Nanobody variants against Coil containing protein

The target is Coil containing protein, from unclassified Caudoviricetes.

Target sequence: MPGSLVEFAVNGRSFKCAADADGNTMLGGKSNEFSANGDGISGRLIQTVTGWKFSGVNFAIDDDNDDQEFLQNIADGGRFVPMKAVYSDGTVRAGQGNITGDIEVSSMNGTAPLTLEGPGKFQKQ

Starting nanobody, numbered sequentially along its chain: QLQLVESGGGLVQAGGSMRLSCAASRNISNYAVGWHRQAPGKQRELVAKIGRFFIYYADSVKGRFTISRDNTKNTVYLQMNSLKVEDTAVYYCAADALGPDDIYWGQGTQVTVSS

Folding the sequences together gives this model.
């Protein structure tokens, strides 16, 4: 039984986080598309390789630690960096990736909703 | 390299208490540190874990065990109360920086609970 997401580390810096109600997680792997044959009764699966992705993850931002600048520098670097997700049941999943989309910090809440993604699978440690 | 040394294990009567310590060779305040145990013939299982922003306990120990840390001593503790014979195992400390490096493990300490 998976726990809730409670912490996310980006290139070794840990952030308190939570998934949004409309957030999504893709662990990576393969995606199937059905292709029907012309006979109308048979077909096959066409598989494509997908990466992993977390969308709608709210990161708590601490201005005293320059968290926003840190995350922007990671995004600006354009390279895959180590990513780790920690769940409330103690499970850790890990992969390589980066932040995608824009980094927008809410000054009222001190949070930034982030999308993180990368190649391959986001695997249990 | 991070080194972890467990101590505090031994023999205790059922219903008793024991505190395990995991002393780290350097600062581990940003690490996720867990206690795992392995009974003879069984797989190693996570018992408790403490991170910067969370604490986890396995259902089998919830309410009886308490994990804590003292960052000034680079030490993580597992207070085990109301011990049961089923708690008998080798207890291992594990630390994860949540960065690119692997998880670090101690050598383990034996806990034996007698009836």
């Amino acid at each position: 039984m998976p726990g809730s997401l409670v912490e996310f580390a980006v290139n070794g810096r840990s952030f308190k986080c939570a998934a949004d109600a409309d957030g999504n997680t893709m662990l990576g792997g393969k995606s199937n598309e059905f292709s029907a044959n012309g006979d109308g009764i048979s077909g096959r699966l066409i598989q494509t390789v997908t990466g992993w992705k977390f969308s709608g993850v709210n990161f708590a931002i601490d201005d005293d630690n320059d968290d926003q600048e840190f995350l922007q520098n990671i995004a600006d670097g354009g390279r895959f960096v180590p990513m780790k997700a920690v769940y409330s049941d103690g499970t850790v999943r890990a992969g390589q990736g980066n932040i995608t989309g824009d980094i927008e910090v809410s000054s009222m809440n001190g949070t930034a909703p982030l999308t993180l993604e990368g190649p391959g699978k986001f695997q249990k440690q | 390299q991070l080194q972890l040394v467990e101590s505090g294990g031994g023999l205790v009567q059922a219903g008793g208490s024991m505190r395990l310590s995991c002393a780290a060779s350097r600062n581990i305040s940003n690490y996720a540190v867990g206690w795992h145990r392995q009974a003879p013939g069984k797989q190693r299982e996570l018992v408790a874990k403490i991170g910067r922003f969370f604490i986890y306990y396995a259902d089998s120990v919830k309410g009886r065990f308490t994990i804590s840390r003292d960052n000034t001593k680079n030490t993580v503790y597992l207070q085990m109360n109301s011990l049961k014979v089923e708690d008998t195992a080798v207890y291992y400390c594990a630390a994860d920086a949540l960065g690119p490096d692997d998880i670090y493990w101690g050598q383990g300490t034996q806990v034996t609970v007698s009836s």

All structures and binding changes here are a model's predictions for each variant, not measurements.

Step 1 makes two replacements in the binder's CDR3, A97V and G99N, and the variant shows reduced predicted binding. Beforehand, A97 only grazes target G12, and the backbone of G99 hydrogen bonds to target K84. The variant cannot be placed reliably, so its contacts are unknown. Either larger side chain might crowd the loop. The starting design remains the running best.

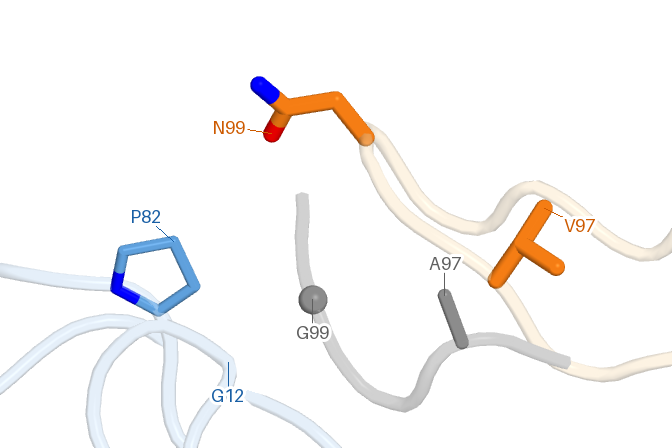
G99N and A97V laid onto the earlier design's pose near target G12 and P82, with old side chains in gray, new ones in orange and target residues in blue. These views use one predicted model apiece and draw its polar contacts as dashes; the text goes by what most predictions agree on, which may be fewer bonds.

Step 2 is G51S in CDR2, and this variant is predicted to bind far more tightly than the running best. Glycine hardly reaches target E7, whereas serine hydrogen bonds to it. Nearby, the backbone of binder F53 also bonds to that glutamate, binder R52 settles against target S14, and binder F54 trades target V86 for S88. A small hydroxyl suits a carboxylate partner and probably helps seat the loop along this target strand. G51S is carried forward.

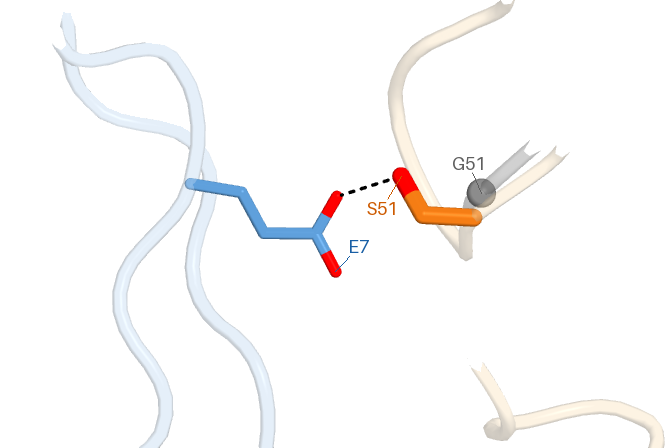
G51S beside target E7.

Step 3 pairs S51G in CDR2 with P100S in CDR3, and the short version is likely far worse binding. In the running best, S51 bonds to target E7 and P100 rests on target P82. No dependable pose emerges for the variant. Giving up the serine hydroxyl is a plausible cause, although this pair alone cannot separate the two effects. Neither is kept.

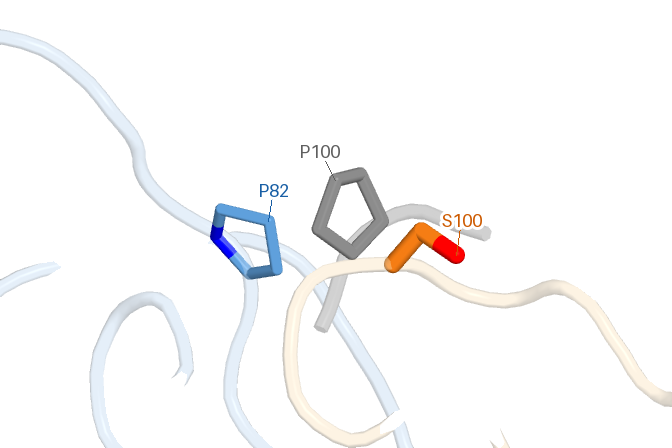
P100S beside target P82.

Step 4 combines A32I in CDR1 with D101S in CDR3. By the model's reckoning, the variant is a stronger binder than the running best. A32 has no consistent contact, while I32 just reaches target V86 and V92. Position 101 skims target K84 both before and after. Elsewhere, binder R52 gains a backbone hydrogen bond to target E7, and binder D96 packs against target K84 as binder L98 leaves target K84 and V86. Isoleucine suits the two valines, but the contact is light, so the benefit may be indirect and could come from either replacement. Both are carried forward.

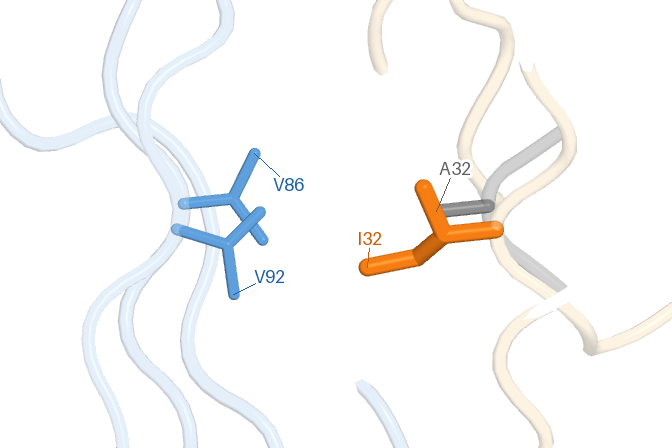
A32I with target V86 and V92.

Step 5, R52K in CDR2, shows essentially unchanged predicted binding. Lysine keeps arginine's backbone hydrogen bond to target E7 and its packing against target S14, but loses the bond to the S14 backbone. Binder I32 meanwhile closes on target V92. Either long, positive side chain appears to serve, and the running best keeps R52.

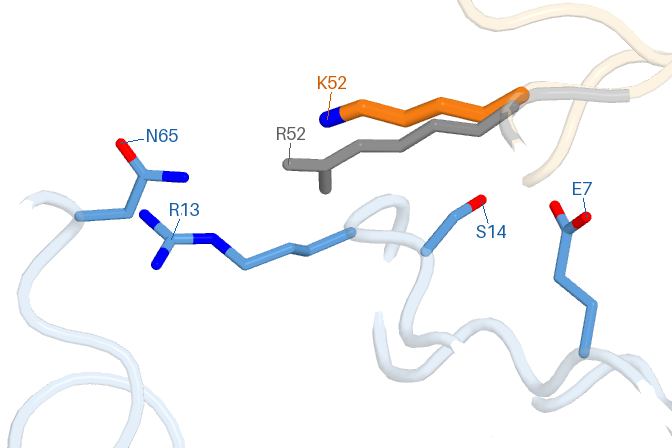
R52K with target E7, R13, S14 and N65.

Step 6 is D96Y in CDR3, which is predicted to bind less tightly than the running best. Aspartate lies against target K84 and forms a salt bridge with it, while tyrosine leans on target Q125 instead. Binder A97 gains a backbone bond to the lysine and binder I32 packs more closely, but binder R52 loses its bond to target S14 and binder L98 leaves target A9. The gains apparently cannot make up for these losses and the missing charge pair. D96 stays.

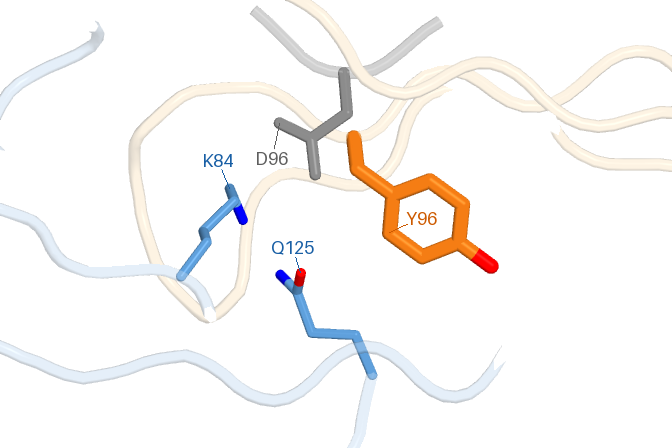
D96Y with target K84 and Q125.

Step 7 makes L98G and P100S in CDR3, and binding is likely worse. Leucine covers target A9 and G12, whereas glycine only brushes target G12, P82 and K84. Serine exchanges proline's contact with target P82 for a backbone hydrogen bond to target K84, and binder R52 loses its bond to target S14. Removing the leucine's nonpolar bulk may be the cost, and both replacements could loosen the loop. The pair is dropped.

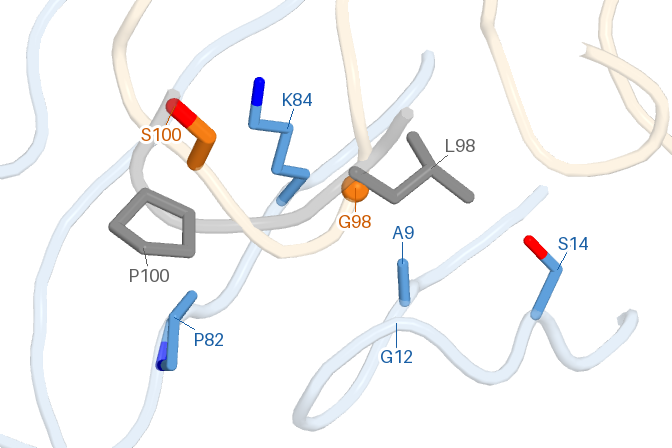
L98G and P100S with target A9, G12, S14, P82 and K84.

Step 8 joins F53Y in CDR2 with S101E in CDR3, and the model rates the variant a much weaker binder than the running best. Tyrosine still lies across target E7, S14, F15 and K16 and adds a bond to the S14 backbone, but its own backbone no longer bonds to E7. Binder R52 also loses its hold on target E7 and S14. E101, like serine, scarcely meets target K84 and forms no salt bridge. The added hydroxyl may displace CDR2, though the glutamate could contribute too. Neither is kept.

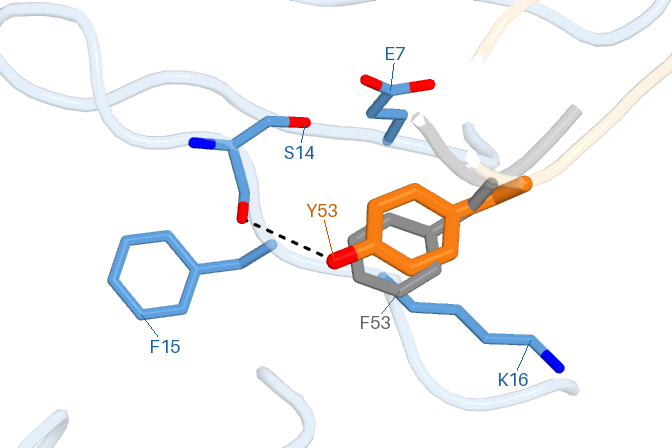
F53Y with target E7, S14, F15 and K16.

Step 9, I32F in CDR1 with F53I in CDR2, shows greatly reduced predicted binding. In the running best, I32 lightly touches target V86 and V92, and F53 spans target E7 and S14 through K16. The variant has no trustworthy pose. A branched side chain may cover that stretch less well than a flat ring, or a ring at position 32 may be too large. Both are dropped.

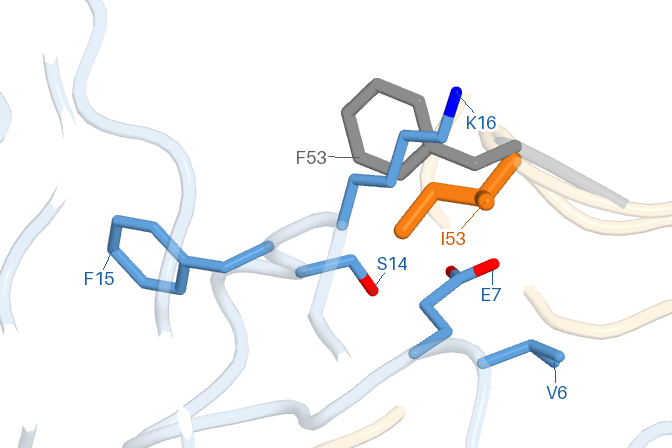
F53I laid onto the earlier design's pose, with target V6, E7, S14, F15 and K16.

Step 10 is A97G in CDR3, predicted to bind about as tightly as the running best. Alanine has no lasting contact here, while the glycine backbone bonds to target K84. Binder I32, K49 and P100 gain packing, but binder D96 and L98 lose some, and binder R52 loses its bond to target S14. The changes seem to cancel, and A97 stays.

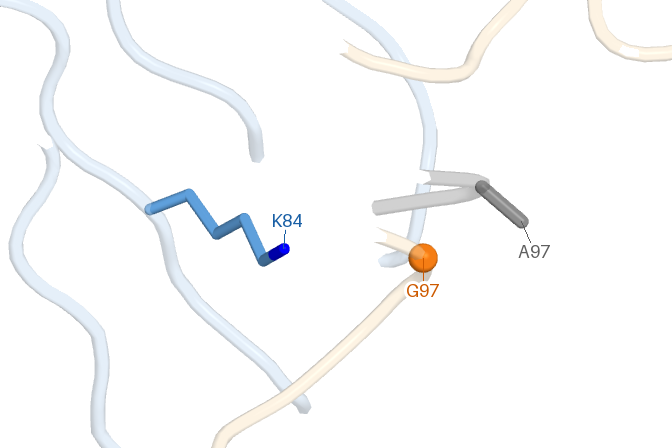
A97G beside target K84.

Step 11 is F54N in CDR2, and the short version is likely no change in binding. Phenylalanine sits against target V6 and S88, and asparagine retains only V6. Since a smaller, polar residue does about as well, an aromatic ring seems unnecessary at this position. The running best keeps F54.

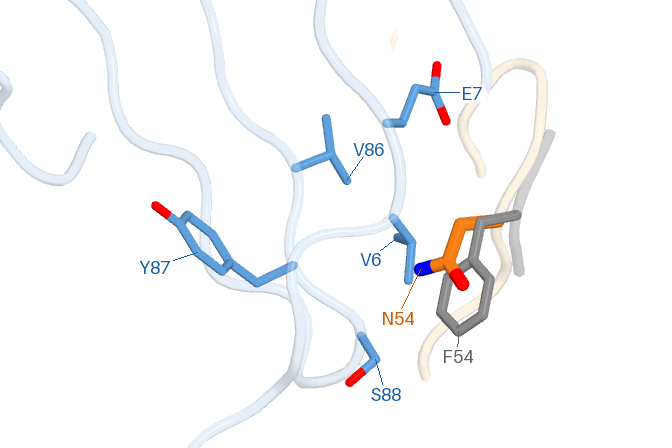
F54N with target V6, E7, V86, Y87 and S88.

Step 12 makes R52Q and Y56R in CDR2, giving a far weaker binder than the running best by the model's reckoning. Beforehand, R52 bonds to target E7 and S14, and Y56 lies against the target loop at D89 and G90. Arginine might seem a natural partner for that aspartate, but the variant cannot be positioned with confidence. The loop may prefer a ring to rest against, though R52Q could also be responsible. Neither is kept.

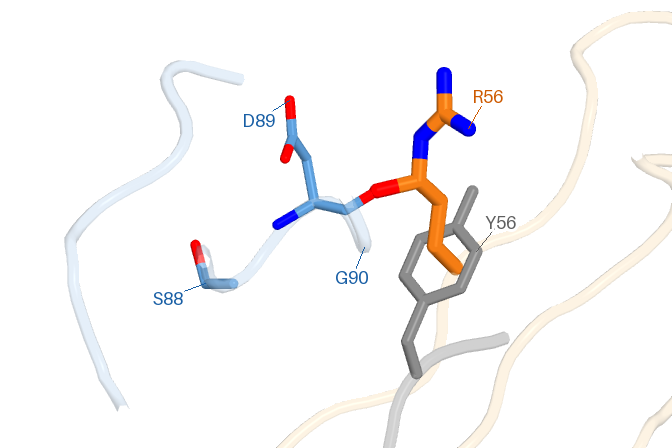
Y56R with target S88, D89 and G90.

Step 13, S51G alone in CDR2, shows sharply reduced predicted binding. Serine's hydrogen bond to target E7 disappears, and glycine makes no regular contact in its place. The backbone bonds from binder R52 and F53 to the same glutamate go too. This mirrors step 2 and suggests that the serine organizes its neighbors as well as making its own bond. S51 stays.

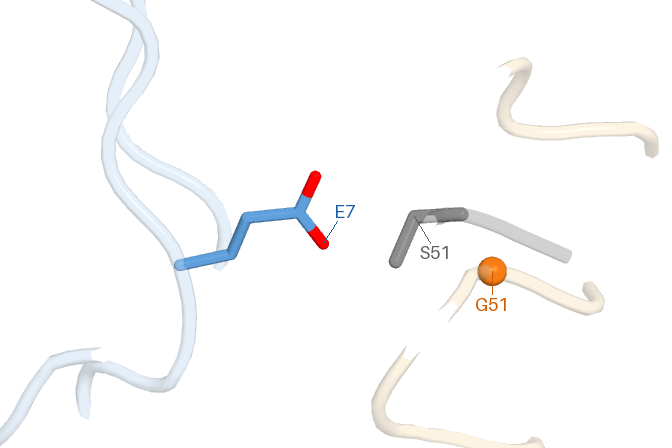
S51G beside target E7.

Step 14 pairs F54I in CDR2 with S101T in CDR3, and the variant is predicted to bind far less tightly than the running best. Isoleucine keeps target V6 and swaps target S88 for V86, while threonine, like serine, only grazes target K84. Binder R52 and F53 both lose their backbone bonds to target E7. Branching close to the backbone at position 54 may distort CDR2, but the threonine's share is not isolated. The pair is dropped.

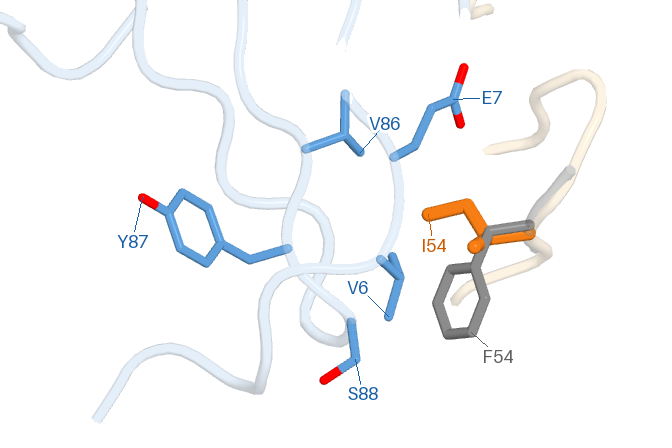
F54I with target V6, E7, V86, Y87 and S88.

Step 15 combines F54L in CDR2 with P100S in CDR3, and binding is likely better. Leucine keeps phenylalanine's contacts with target V6 and S88 and adds V86. Serine gives up target P82 for a backbone hydrogen bond to target K84. Binder D96 gains a bond to target Q125, and binder I32 and K49 pack against target V92 and G90 respectively, although binder R52 loses its backbone bond to target E7. Leucine plausibly fits the valine patch well, and serine may let CDR3 adjust around the lysine. Neither can be credited alone, and both are carried forward.

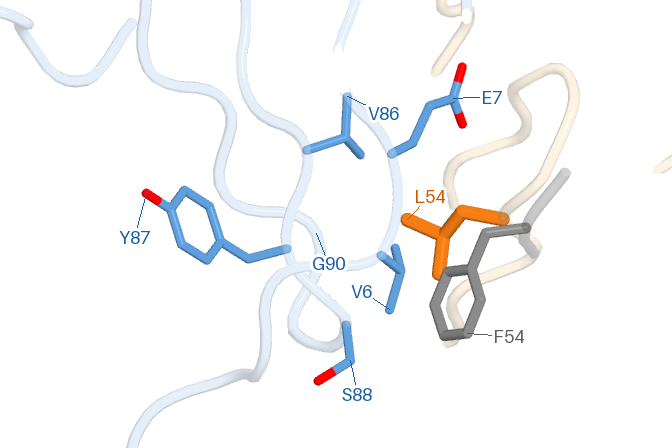
F54L with target V6, E7, V86, Y87, S88 and G90.

Step 16 is L98N in CDR3, which the model rates a weaker binder than the running best. Asparagine keeps leucine's contact with target G12 and adds a hydrogen bond to target S14, but leaves target A9. Binder D96 also loses its bond to target Q125. Together with step 7, this suggests that nonpolar cover over the small target residues is worth more than an extra polar bond. L98 stays.

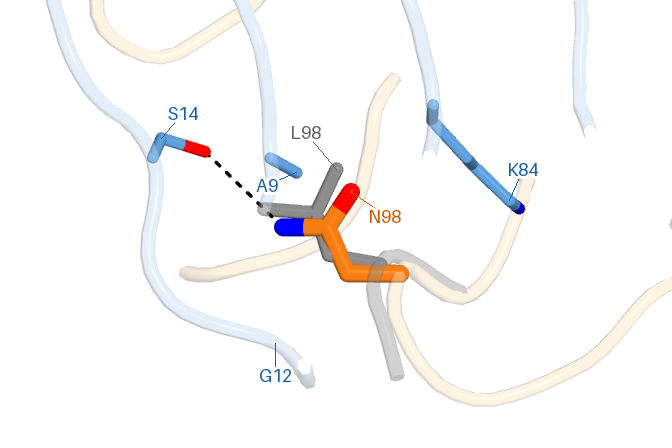
L98N with target A9, G12, S14 and K84.

Step 17, L54K with Y56S in CDR2, shows greatly reduced predicted binding. In the running best, L54 nestles against target V6, V86 and S88, and Y56 covers target D89 and G90. The variant's placement is too uncertain to give contacts. A charge beside the valines and the loss of the tyrosine ring are both plausible costs. Neither is kept.

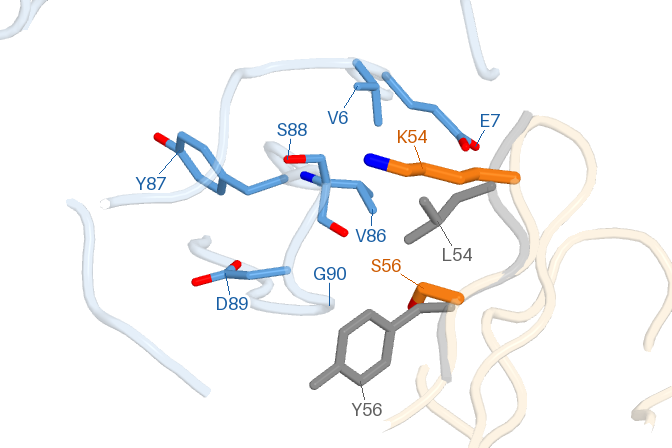
L54K and Y56S laid onto the earlier design's pose, with target V6, E7 and V86 through G90.

Step 18 makes I32S in CDR1 and F53V in CDR2, and the variant is predicted to bind far less tightly than the running best. Beforehand, I32 rests on target V92, and F53 bonds to target E7 while spanning S14 through K16. No reliable pose results. Both replacements shrink nonpolar side chains, which probably leaves too little surface to hold these patches. Both are dropped.

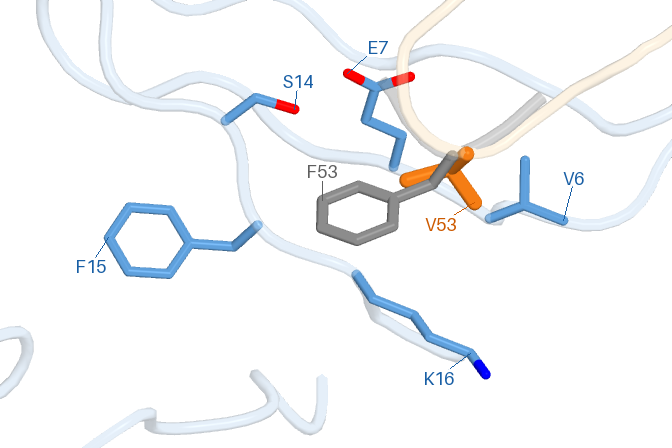
F53V with target V6, E7, S14, F15 and K16.

The overall best is the step 15 design, which carries A32I, G51S, F54L, P100S and D101S. Its interface is modelled with confidence, and it is predicted to bind far better than the start.

Final sequence: QLQLVESGGGLVQAGGSMRLSCAASRNISNYIVGWHRQAPGKQRELVAKISRFLIYYADSVKGRFTISRDNTKNTVYLQMNSLKVEDTAVYYCAADALGSSDIYWGQGTQVTVSS

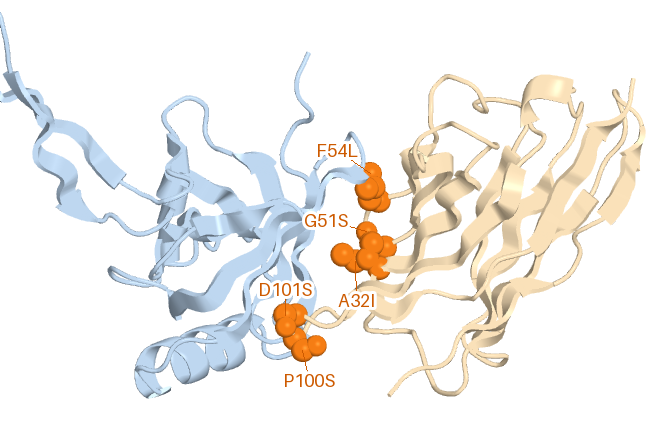
The whole final complex, with the target in pale blue, the binder in pale orange and the side chains that differ from the start as orange spheres.

Against this target, the predictions favor a CDR2 anchored on target E7, most clearly through serine at binder position 51. Around it they favor arginine or lysine at 52 against target S14, phenylalanine at 53 across target S14 through K16, and tyrosine at 56 on target D89 and G90. The evidence for 53 and 56 comes only from paired replacements. Binder position 54 accepts leucine, phenylalanine or asparagine beside target V6, with leucine in the best design.

In CDR3, the predictions favor aspartate at 96 to pair with target K84, backbone hydrogen bonds to the same lysine, and leucine at 98 over target A9 and G12. Serines at 100 and 101, like the CDR1 isoleucine at 32 against target V92, belong to favorable pairs. The replacements to avoid are S51G, D96Y and L98N, each predicted to weaken binding on its own. Combinations that replace binder F53 or Y56, put isoleucine or lysine at 54, strip the side chain from 98, or enlarge both 97 and 99 are also disfavored.